# Mutating a nanobody against Imm1

Imm1 is an immunity protein from Streptomyces, and the sequence used here may represent a single domain of it. The site in question spanned strand residues, neighboring loops and a helical segment near the C-terminus, offering a mix of aromatic rings, prolines and polar side chains.

The target sequence: MRTELTDAAIADGTAGTVLQVRLEDWFEVQIITGHTSQCSPRPASPHPSQWDLAASAPVGFAGPYDTLQVGLVPPLSAPEGWPQPLPAHPRQDPYDTSAAIWFGQVPAAQLRELVRAHGGENAHQYPSDEDWAQPYE

The starting nanobody (VHH): QVQLQESGGGLVQAGGSLRLSCAASAADFSRYAMGWYRQAPGKERAAAAAAPGPRHTWAADSVKGRFTISRDNAKNTVYLQMNSLKPEDTAVYYCAAWRLGGPAKLYWGQGTQVTVSS

This is the structural model for those sequences.
Amino acid sequence: MRTELTDAAIADGTAGTVLQVRLEDWFEVQIITGHTSQCSPRPASPHPSQWDLAASAPVGFAGPYDTLQVGLVPPLSAPEGWPQPLPAHPRQDPYDTSAAIWFGQVPAAQLRELVRAHGGENAHQYPSDEDWAQPYE
Amino acid sequence: QVQLQESGGGLVQAGGSLRLSCAASAADFSRYAMGWYRQAPGKERAAAAAAPGPRHTWAADSVKGRFTISRDNAKNTVYLQMNSLKPEDTAVYYCAAWRLGGPAKLYWGQGTQVTVSS
Repeated sequence: MRTELTDAAIADGTAGTVLQVRLEDWFEVQIITGHTSQCSPRPASPHPSQWDLAASAPVGFAGPYDTLQVGLVPPLSAPEGWPQPLPAHPRQDPYDTSAAIWFGQVPAAQLRELVRAHGGENAHQYPSDEDWAQPYE
Repeated sequence: QVQLQESGGGLVQAGGSLRLSCAASAADFSRYAMGWYRQAPGKERAAAAAAPGPRHTWAADSVKGRFTISRDNAKNTVYLQMNSLKPEDTAVYYCAAWRLGGPAKLYWGQGTQVTVSS
């Protein structure tokens, strides 16, 4: 079972970049940490502004994170006990899944449970012809 | 650029079964995850089942054990086998597709009505 991208995001963060994680059952999870993200601890912005979220860690903090901001790409839905989803953009079509549904302050343990429940991480972003040739079980 | 057309809806008595089909027009159907959503009267559209890739399926807790999604890539078709139907399963059922490995966009069919009478 592969978990290395998830483990690295928890331990070292994503430095403000969205990490796309394909699961073994081909669902997609997105993970982000940084000064603009709903994570704990939240690093301070290197260029503070009045629009910054409150920080709880210094500039350059990379991890480990207690909670992360996690995106679930539909139809992947949050397991029981997850935080409430973050608000969608007001003009977003509710049936348009071009963006993940984001959850803030997701405990690292819950993220790991989700990844493990889906068989771990896939090494590939989409199936090969060989993957499709295998019989259903 | 995929077009989806559902079929197989109709009126059925509680405890009965239906099989929905969705024909897809896509040059690379195997690059698409497929799913079934449903919208009951007065409710938001919600995912019922998904086949995001080979040999893996998902079903919502409310239909798990009763609904089975399957797909036939050679026929560009996805199916929803619906067993032990209940009146609360009454909804418009939509086929949905999204492309793996690229910018996500969800494509929708027109919907097919399923009505389960008590």

Residues are numbered sequentially along each chain, not by an antibody scheme. Each design added mutations to the best one so far, the incumbent, and was compared with it. The structures and binding effects may be plausible, but all were computed and none measured.

## CDR2 at the aromatic patch

Predicted affinity after P54->I stood far below that of the starting design. The binder's P54, in CDR2, had nestled against the target's W26, P127, D131 and W132, while the isoleucine version could not be placed reliably. Proline restrains a loop and presents a compact ring that suits aromatic faces, and isoleucine probably replaced neither property.

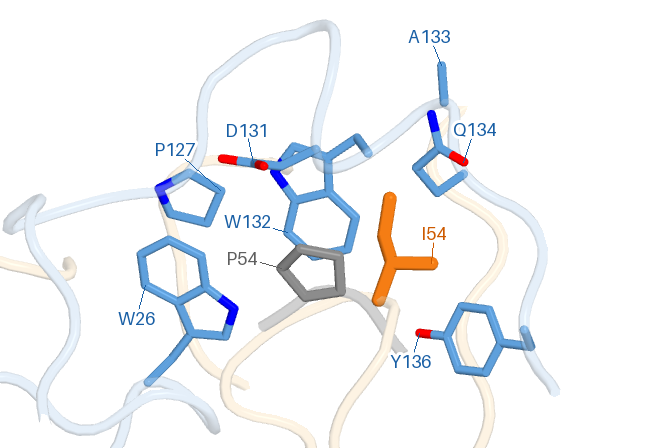
P54->I overlaid on the earlier pose near target W26, P127, D131 and W132, with the old side chain gray, the new one orange and target residues blue. Throughout, dashed lines are the polar contacts of just the one model drawn; the text counts only contacts that most of the models share.

## CDR3 beside the target's loops

W98->H/A104->V: a better binder by prediction, and the new incumbent. In CDR3, W98 had rested on the target's P75, whereas histidine only grazed target V73. The binder's A104 had touched target S98; valine lay against V73 and T97 and made a backbone-to-backbone hydrogen bond with S98. Its extra nonpolar surface may have helped, though this design alone could not separate the mutations.

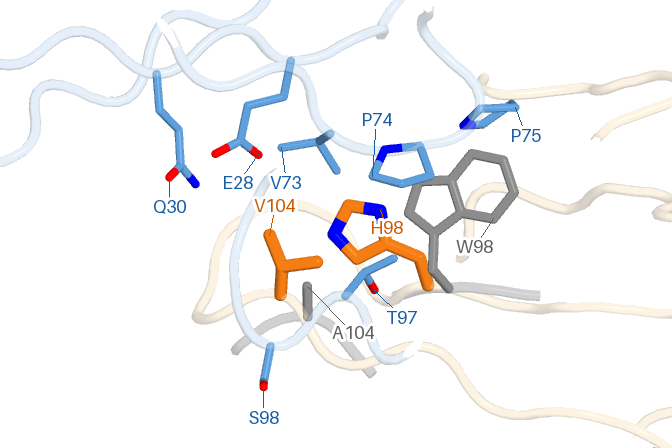
W98->H/A104->V with target V73, P75, T97 and S98.

Given K105->N, the nanobody was expected to bind better, and this mutation was kept too. The CDR3 lysine had only brushed the target's T97 and S98, and asparagine made no lasting contact. The contacts did not explain the gain.

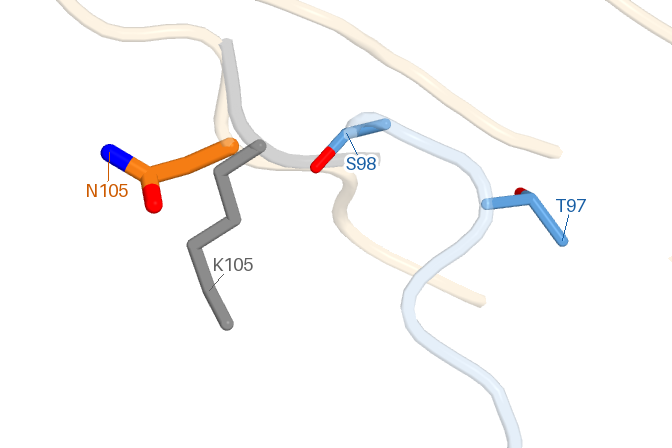
K105->N beside target T97 and S98.

## Position 54 in CDR2

Computed affinity after P54->V fell far below the incumbent's. Proline's fit against target W26, P127, D131 and W132 gave way to an uncertain binding arrangement. Valine is close to proline in size, which suggested that ring shape or backbone restraint mattered more than bulk.

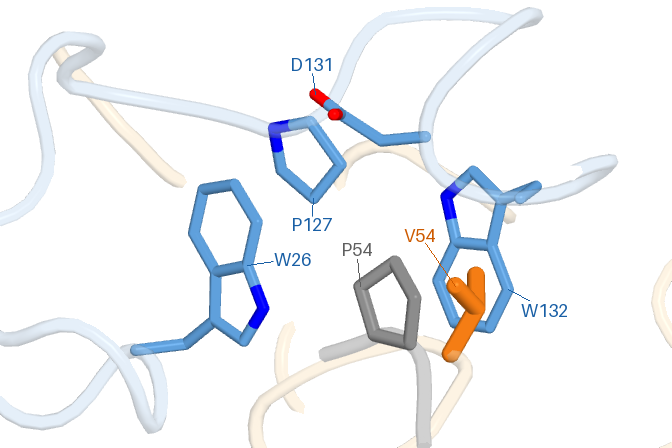
P54->V overlaid on the earlier pose, among target W26, P127, D131 and W132.

P54->I, now on the updated incumbent: a much worse binder in the prediction. Again, no dependable complex emerged without proline against the target's W26 and W132. The CDR3 changes had evidently not relaxed this requirement.

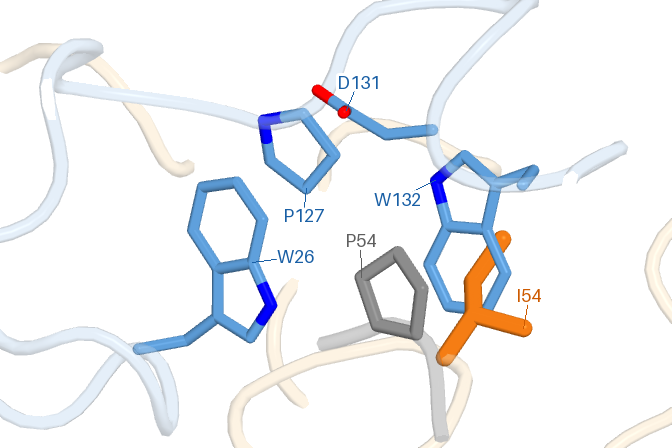
P54->I superimposed on the incumbent's pose, facing target W26, P127, D131 and W132.

## CDR3 and the neighboring CDR2 contacts

With V104->A, a return to the original residue, the nanobody was predicted to bind worse. Valine had contacted the target's V73 and S98. Alanine retained V73 and formed a backbone hydrogen bond with target A99, while the binder's H98 gained contact with V73 and its L106 with A99. These additions did not compensate. This design isolated valine's advantage, plausibly a fuller nonpolar fit beside V73.

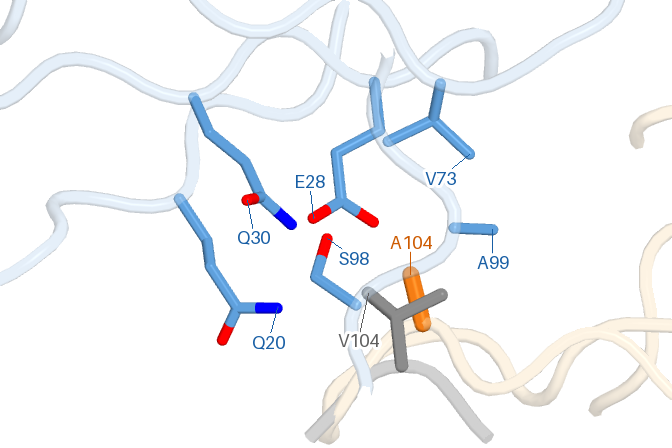
V104->A near target V73, S98 and A99.

Modelled affinity after R55->M/L100->S stood far below the incumbent's. R55, in CDR2, had hydrogen-bonded to the backbone of target D131 and Q134 and leaned on Q134 and Y136. L100, in CDR3, had covered target Y126 and P127. The double mutant had no trustworthy placement. Methionine lacks arginine's hydrogen-bond donors and serine lacks leucine's nonpolar bulk, so either could have been responsible.

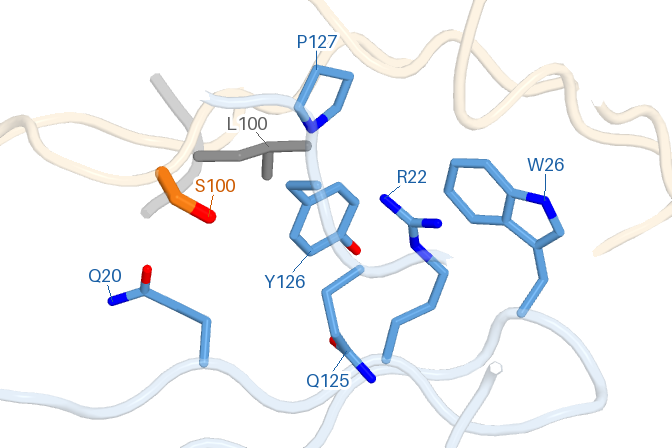
L100->S near target R22, W26, Y126 and P127.

V104->R: a far worse binder, as modelled. Valine's contacts with target V73 and S98 were replaced by glancing ones with D96 and A99. Elsewhere, the binder's Y37, A50 and H98 picked up target P75, F27 and V73, respectively, while its W58 lost P75. A long, charged side chain apparently suited this spot poorly, despite the acidic target residue nearby.

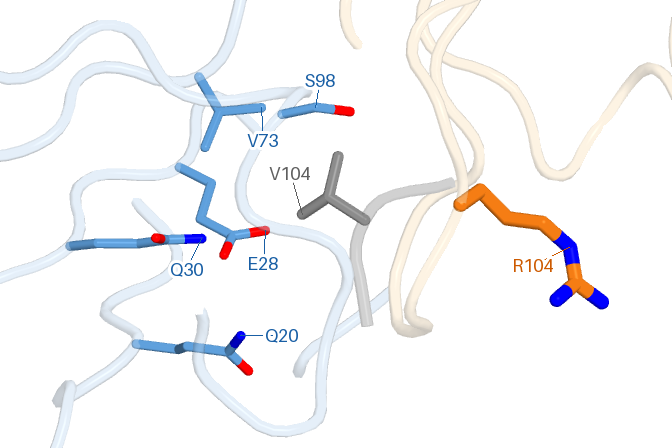
V104->R with target E28, Q30, V73 and S98.

Given P54->S/L100->I, the nanobody was expected to bind much worse. Neither new residue could be located with confidence, whereas P54 had met the target's W26, P127, D131 and W132, and L100 its Y126 and P127. Earlier results made the loss of proline a likely cause, leaving isoleucine's own effect unknown.

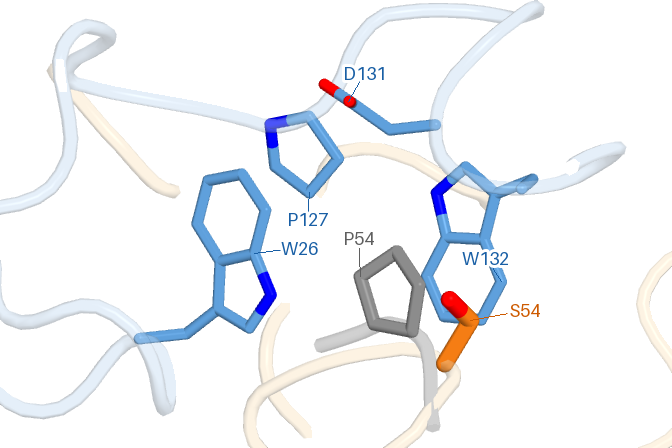
P54->S laid onto the earlier pose beside target W26, P127, D131 and W132.

## Positions 53 and 54 of CDR2

Predicted affinity after G53->F/P54->L dropped far below the incumbent's. The binder's G53 had skimmed target W26 and W132, right beside the proline's contacts. With both residues enlarged, the complex became uncertain. Crowding or a reshaped loop could have caused this, and neither mutation could be singled out.

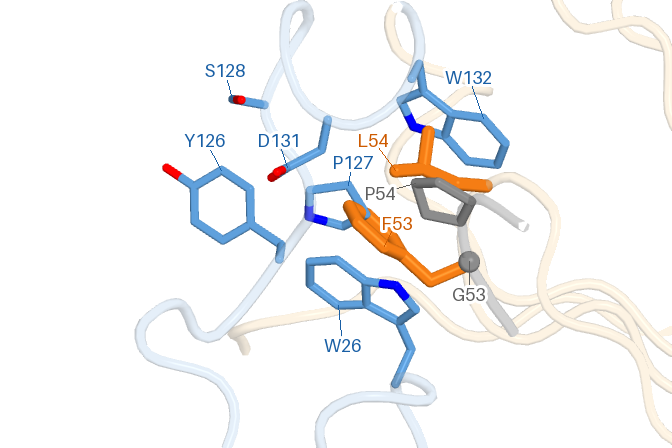
G53->F/P54->L overlaid on the earlier pose near target W26, P127, D131 and W132.

G53->M alone: a much poorer binder by prediction. Even with the binder's P54 intact, no reliable arrangement was found. Glycine's light contact with target W26 and W132 thus understated its importance. It may have left room for the loop to approach, or allowed a backbone turn that other residues resist.

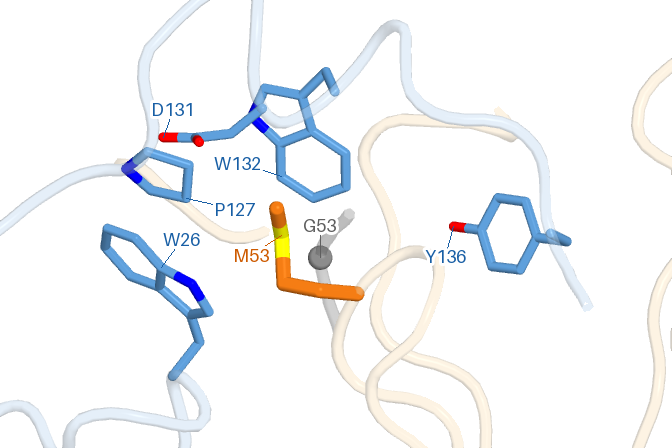
G53->M among target W26, P127, D131 and W132.

## Position 106 in CDR3

With L106->F, the nanobody was expected to bind better, and this design became the incumbent. The binder's leucine had scarcely reached target T97, while phenylalanine settled against V73, P74 and A99. Its broad ring seemed to cover a nonpolar patch that leucine had left largely unused, adjoining the surface contacted by the binder's V104.

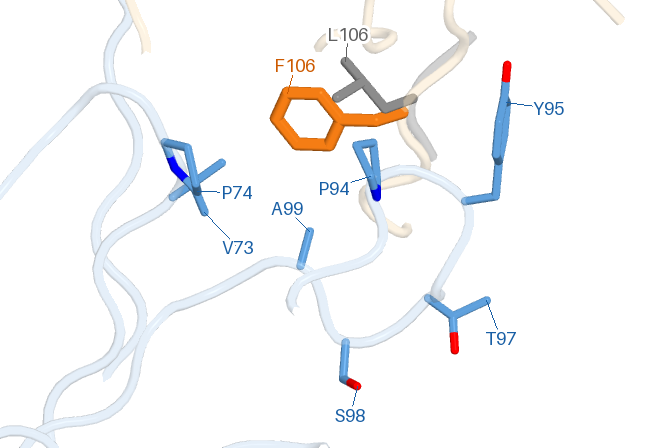
L106->F with target V73, P74, T97 and A99.

## The flanks of the CDR2 loop

Computed affinity after R55->L stood far below the incumbent's. The binder's arginine had donated a hydrogen bond to the backbone of target D131 and stretched along Q134, P135 and Y136. Leucine kept only Q134. This stretch appeared to favor both reach and a polar tip, consistent with the earlier design containing methionine.

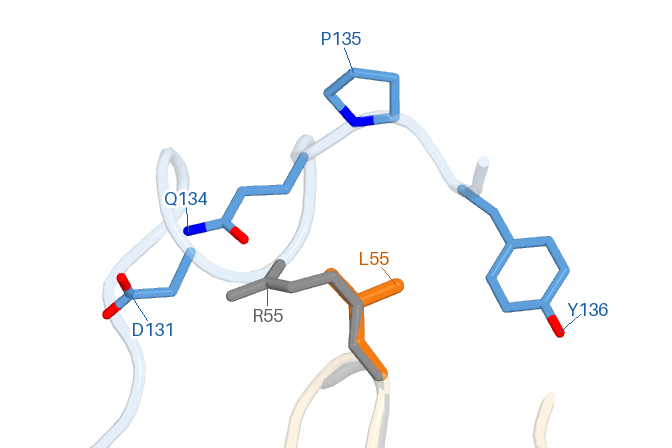
R55->L beside target D131, Q134, P135 and Y136.

P52->S/P54->D: a far worse binder in the prediction, with no well-defined position on the target. The binder's P52 had lain against target W26 and F27, next to P54's patch. Removing both rings probably loosened the loop, and aspartate may have been repelled by target D131. P52's separate contribution remained unresolved.

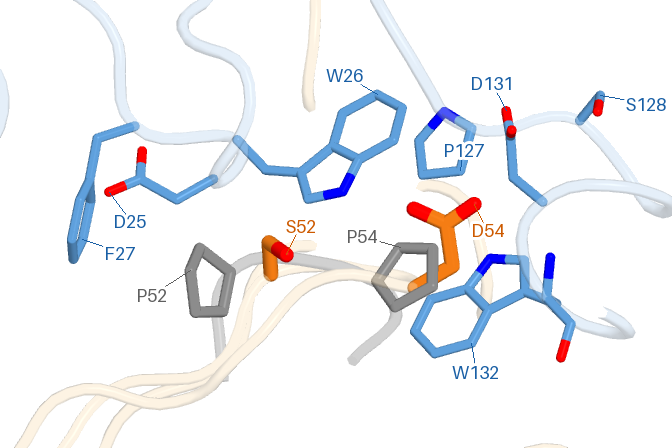
P52->S/P54->D overlaid on the earlier pose near target W26, F27, D131 and W132.

## Around the target's Y126

Given L100->P, the nanobody was predicted to bind much worse. Leucine had contacted target R22, Y126 and P127. Proline kept R22 and Y126 and added a backbone hydrogen bond to Y126, but lost P127. New hydrogen bonds also linked the binder's H98 to target E28, and its G101 backbone to target Q20. More hydrogen bonds did not mean a better design, perhaps because leucine's reach mattered more or proline strained CDR3.

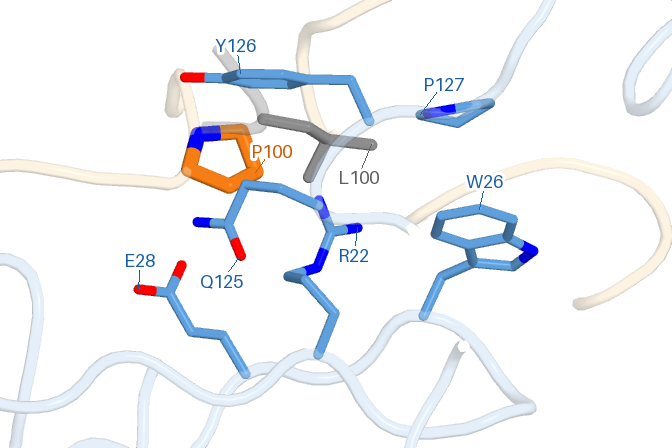
L100->P with target R22, Y126 and P127.

Modelled affinity after R31->T lay far below the incumbent's. This CDR1 arginine had rested against target Y126, and the threonine variant yielded no convincing complex. Arginine's long chain and flat, charged tip can both pair well with an aromatic ring, and threonine was probably too short to substitute.

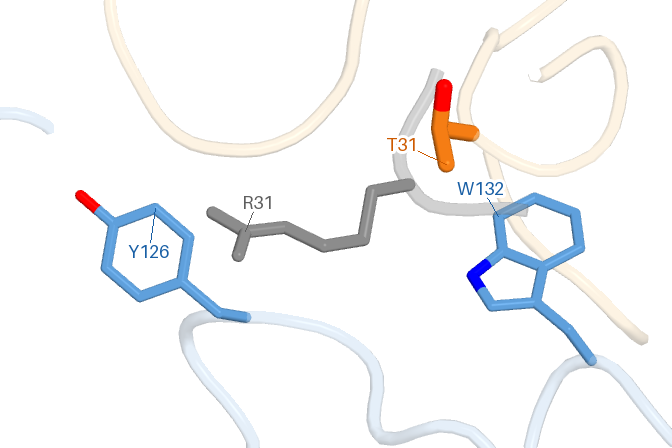
R31->T near target Y126 and W132.

## The end of CDR3

F106->V/Y107->F: a worse binder, as computed. The binder's F106 had covered target V73, P74 and A99, but valine held no consistent contact. Position 107 had no stable contact as either tyrosine or phenylalanine. Losing the ring at 106 was the likelier cause, although an indirect effect from 107 could not be excluded.

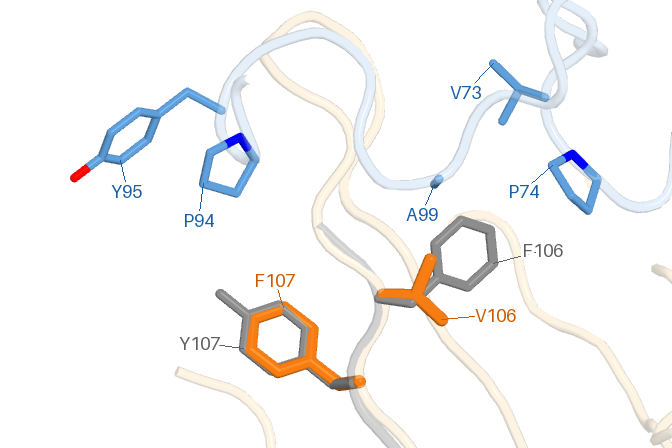
F106->V/Y107->F near target V73, P74 and A99.

## Positions 56 and 100

With H56->F/L100->T, the nanobody was expected to bind far worse. CDR2 position 56 touched target D25 with either ring. At 100, threonine retained target R22 but lost leucine's contacts with Y126 and P127. The binder also shifted, and its R55 lost target Y136. The shorter side chain at 100 was a plausible cause, but phenylalanine beside the acidic D25 may have contributed.

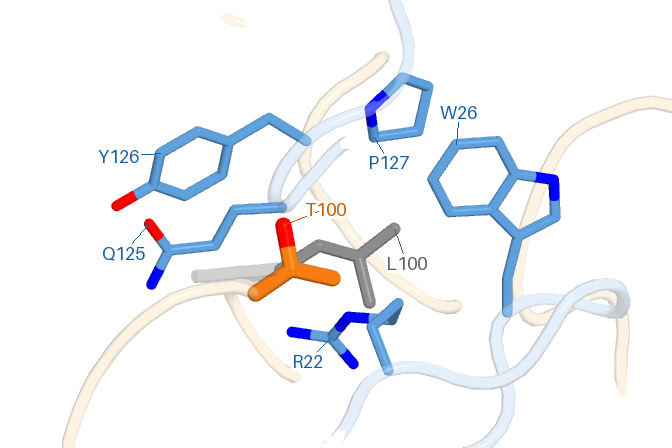
L100->T with target R22, Y126 and P127.

## What Imm1 wants from a binder

The best design carried W98->H/A104->V/K105->N/L106->F, all in CDR3. It was predicted to bind far better than the start, with a confidently modelled interface.

Its sequence: QVQLQESGGGLVQAGGSLRLSCAASAADFSRYAMGWYRQAPGKERAAAAAAPGPRHTWAADSVKGRFTISRDNAKNTVYLQMNSLKPEDTAVYYCAAHRLGGPVNFYWGQGTQVTVSS

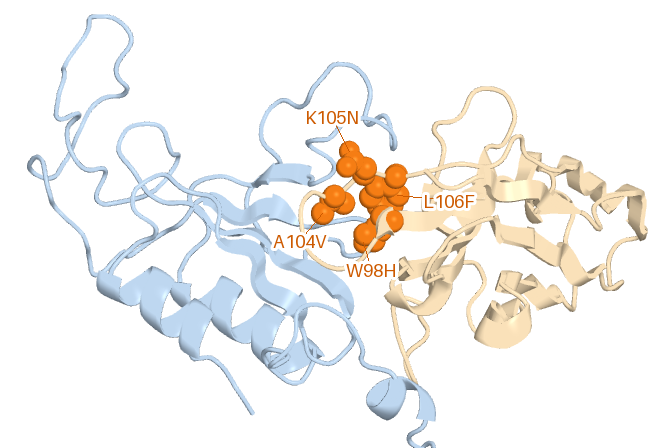
The final complex, with the target pale blue, the binder pale orange and side chains that differ from the start as orange spheres.

The predictions favored preserving CDR2: glycine at 53, proline at 54 against the target's W26, P127, D131 and W132, and arginine at 55 to reach the D131 backbone and Q134 through Y136. They also favored the binder's long R31 against target Y126, and its L100 across R22, Y126 and P127.

The binder's P52 and H56 were changed only alongside other residues, so their individual importance remained open. Its S30, R71 and N73 contacted target W132, and its W58 met F27 and P75, but none of these was tested.

The room for predicted improvement lay in CDR3, with a modest nonpolar valine at 104 and an aromatic ring at 106 covering the patch formed by target V73, P74 and A99. Asparagine was favored over lysine at 105 for reasons the contacts did not reveal, and H98 was carried along without a separate test.

The predictions argued against enlarging the binder's G53, replacing P54, shortening R31, R55 or L100, and putting arginine at 104. New contacts elsewhere did not make up for losing a well-fitted side chain.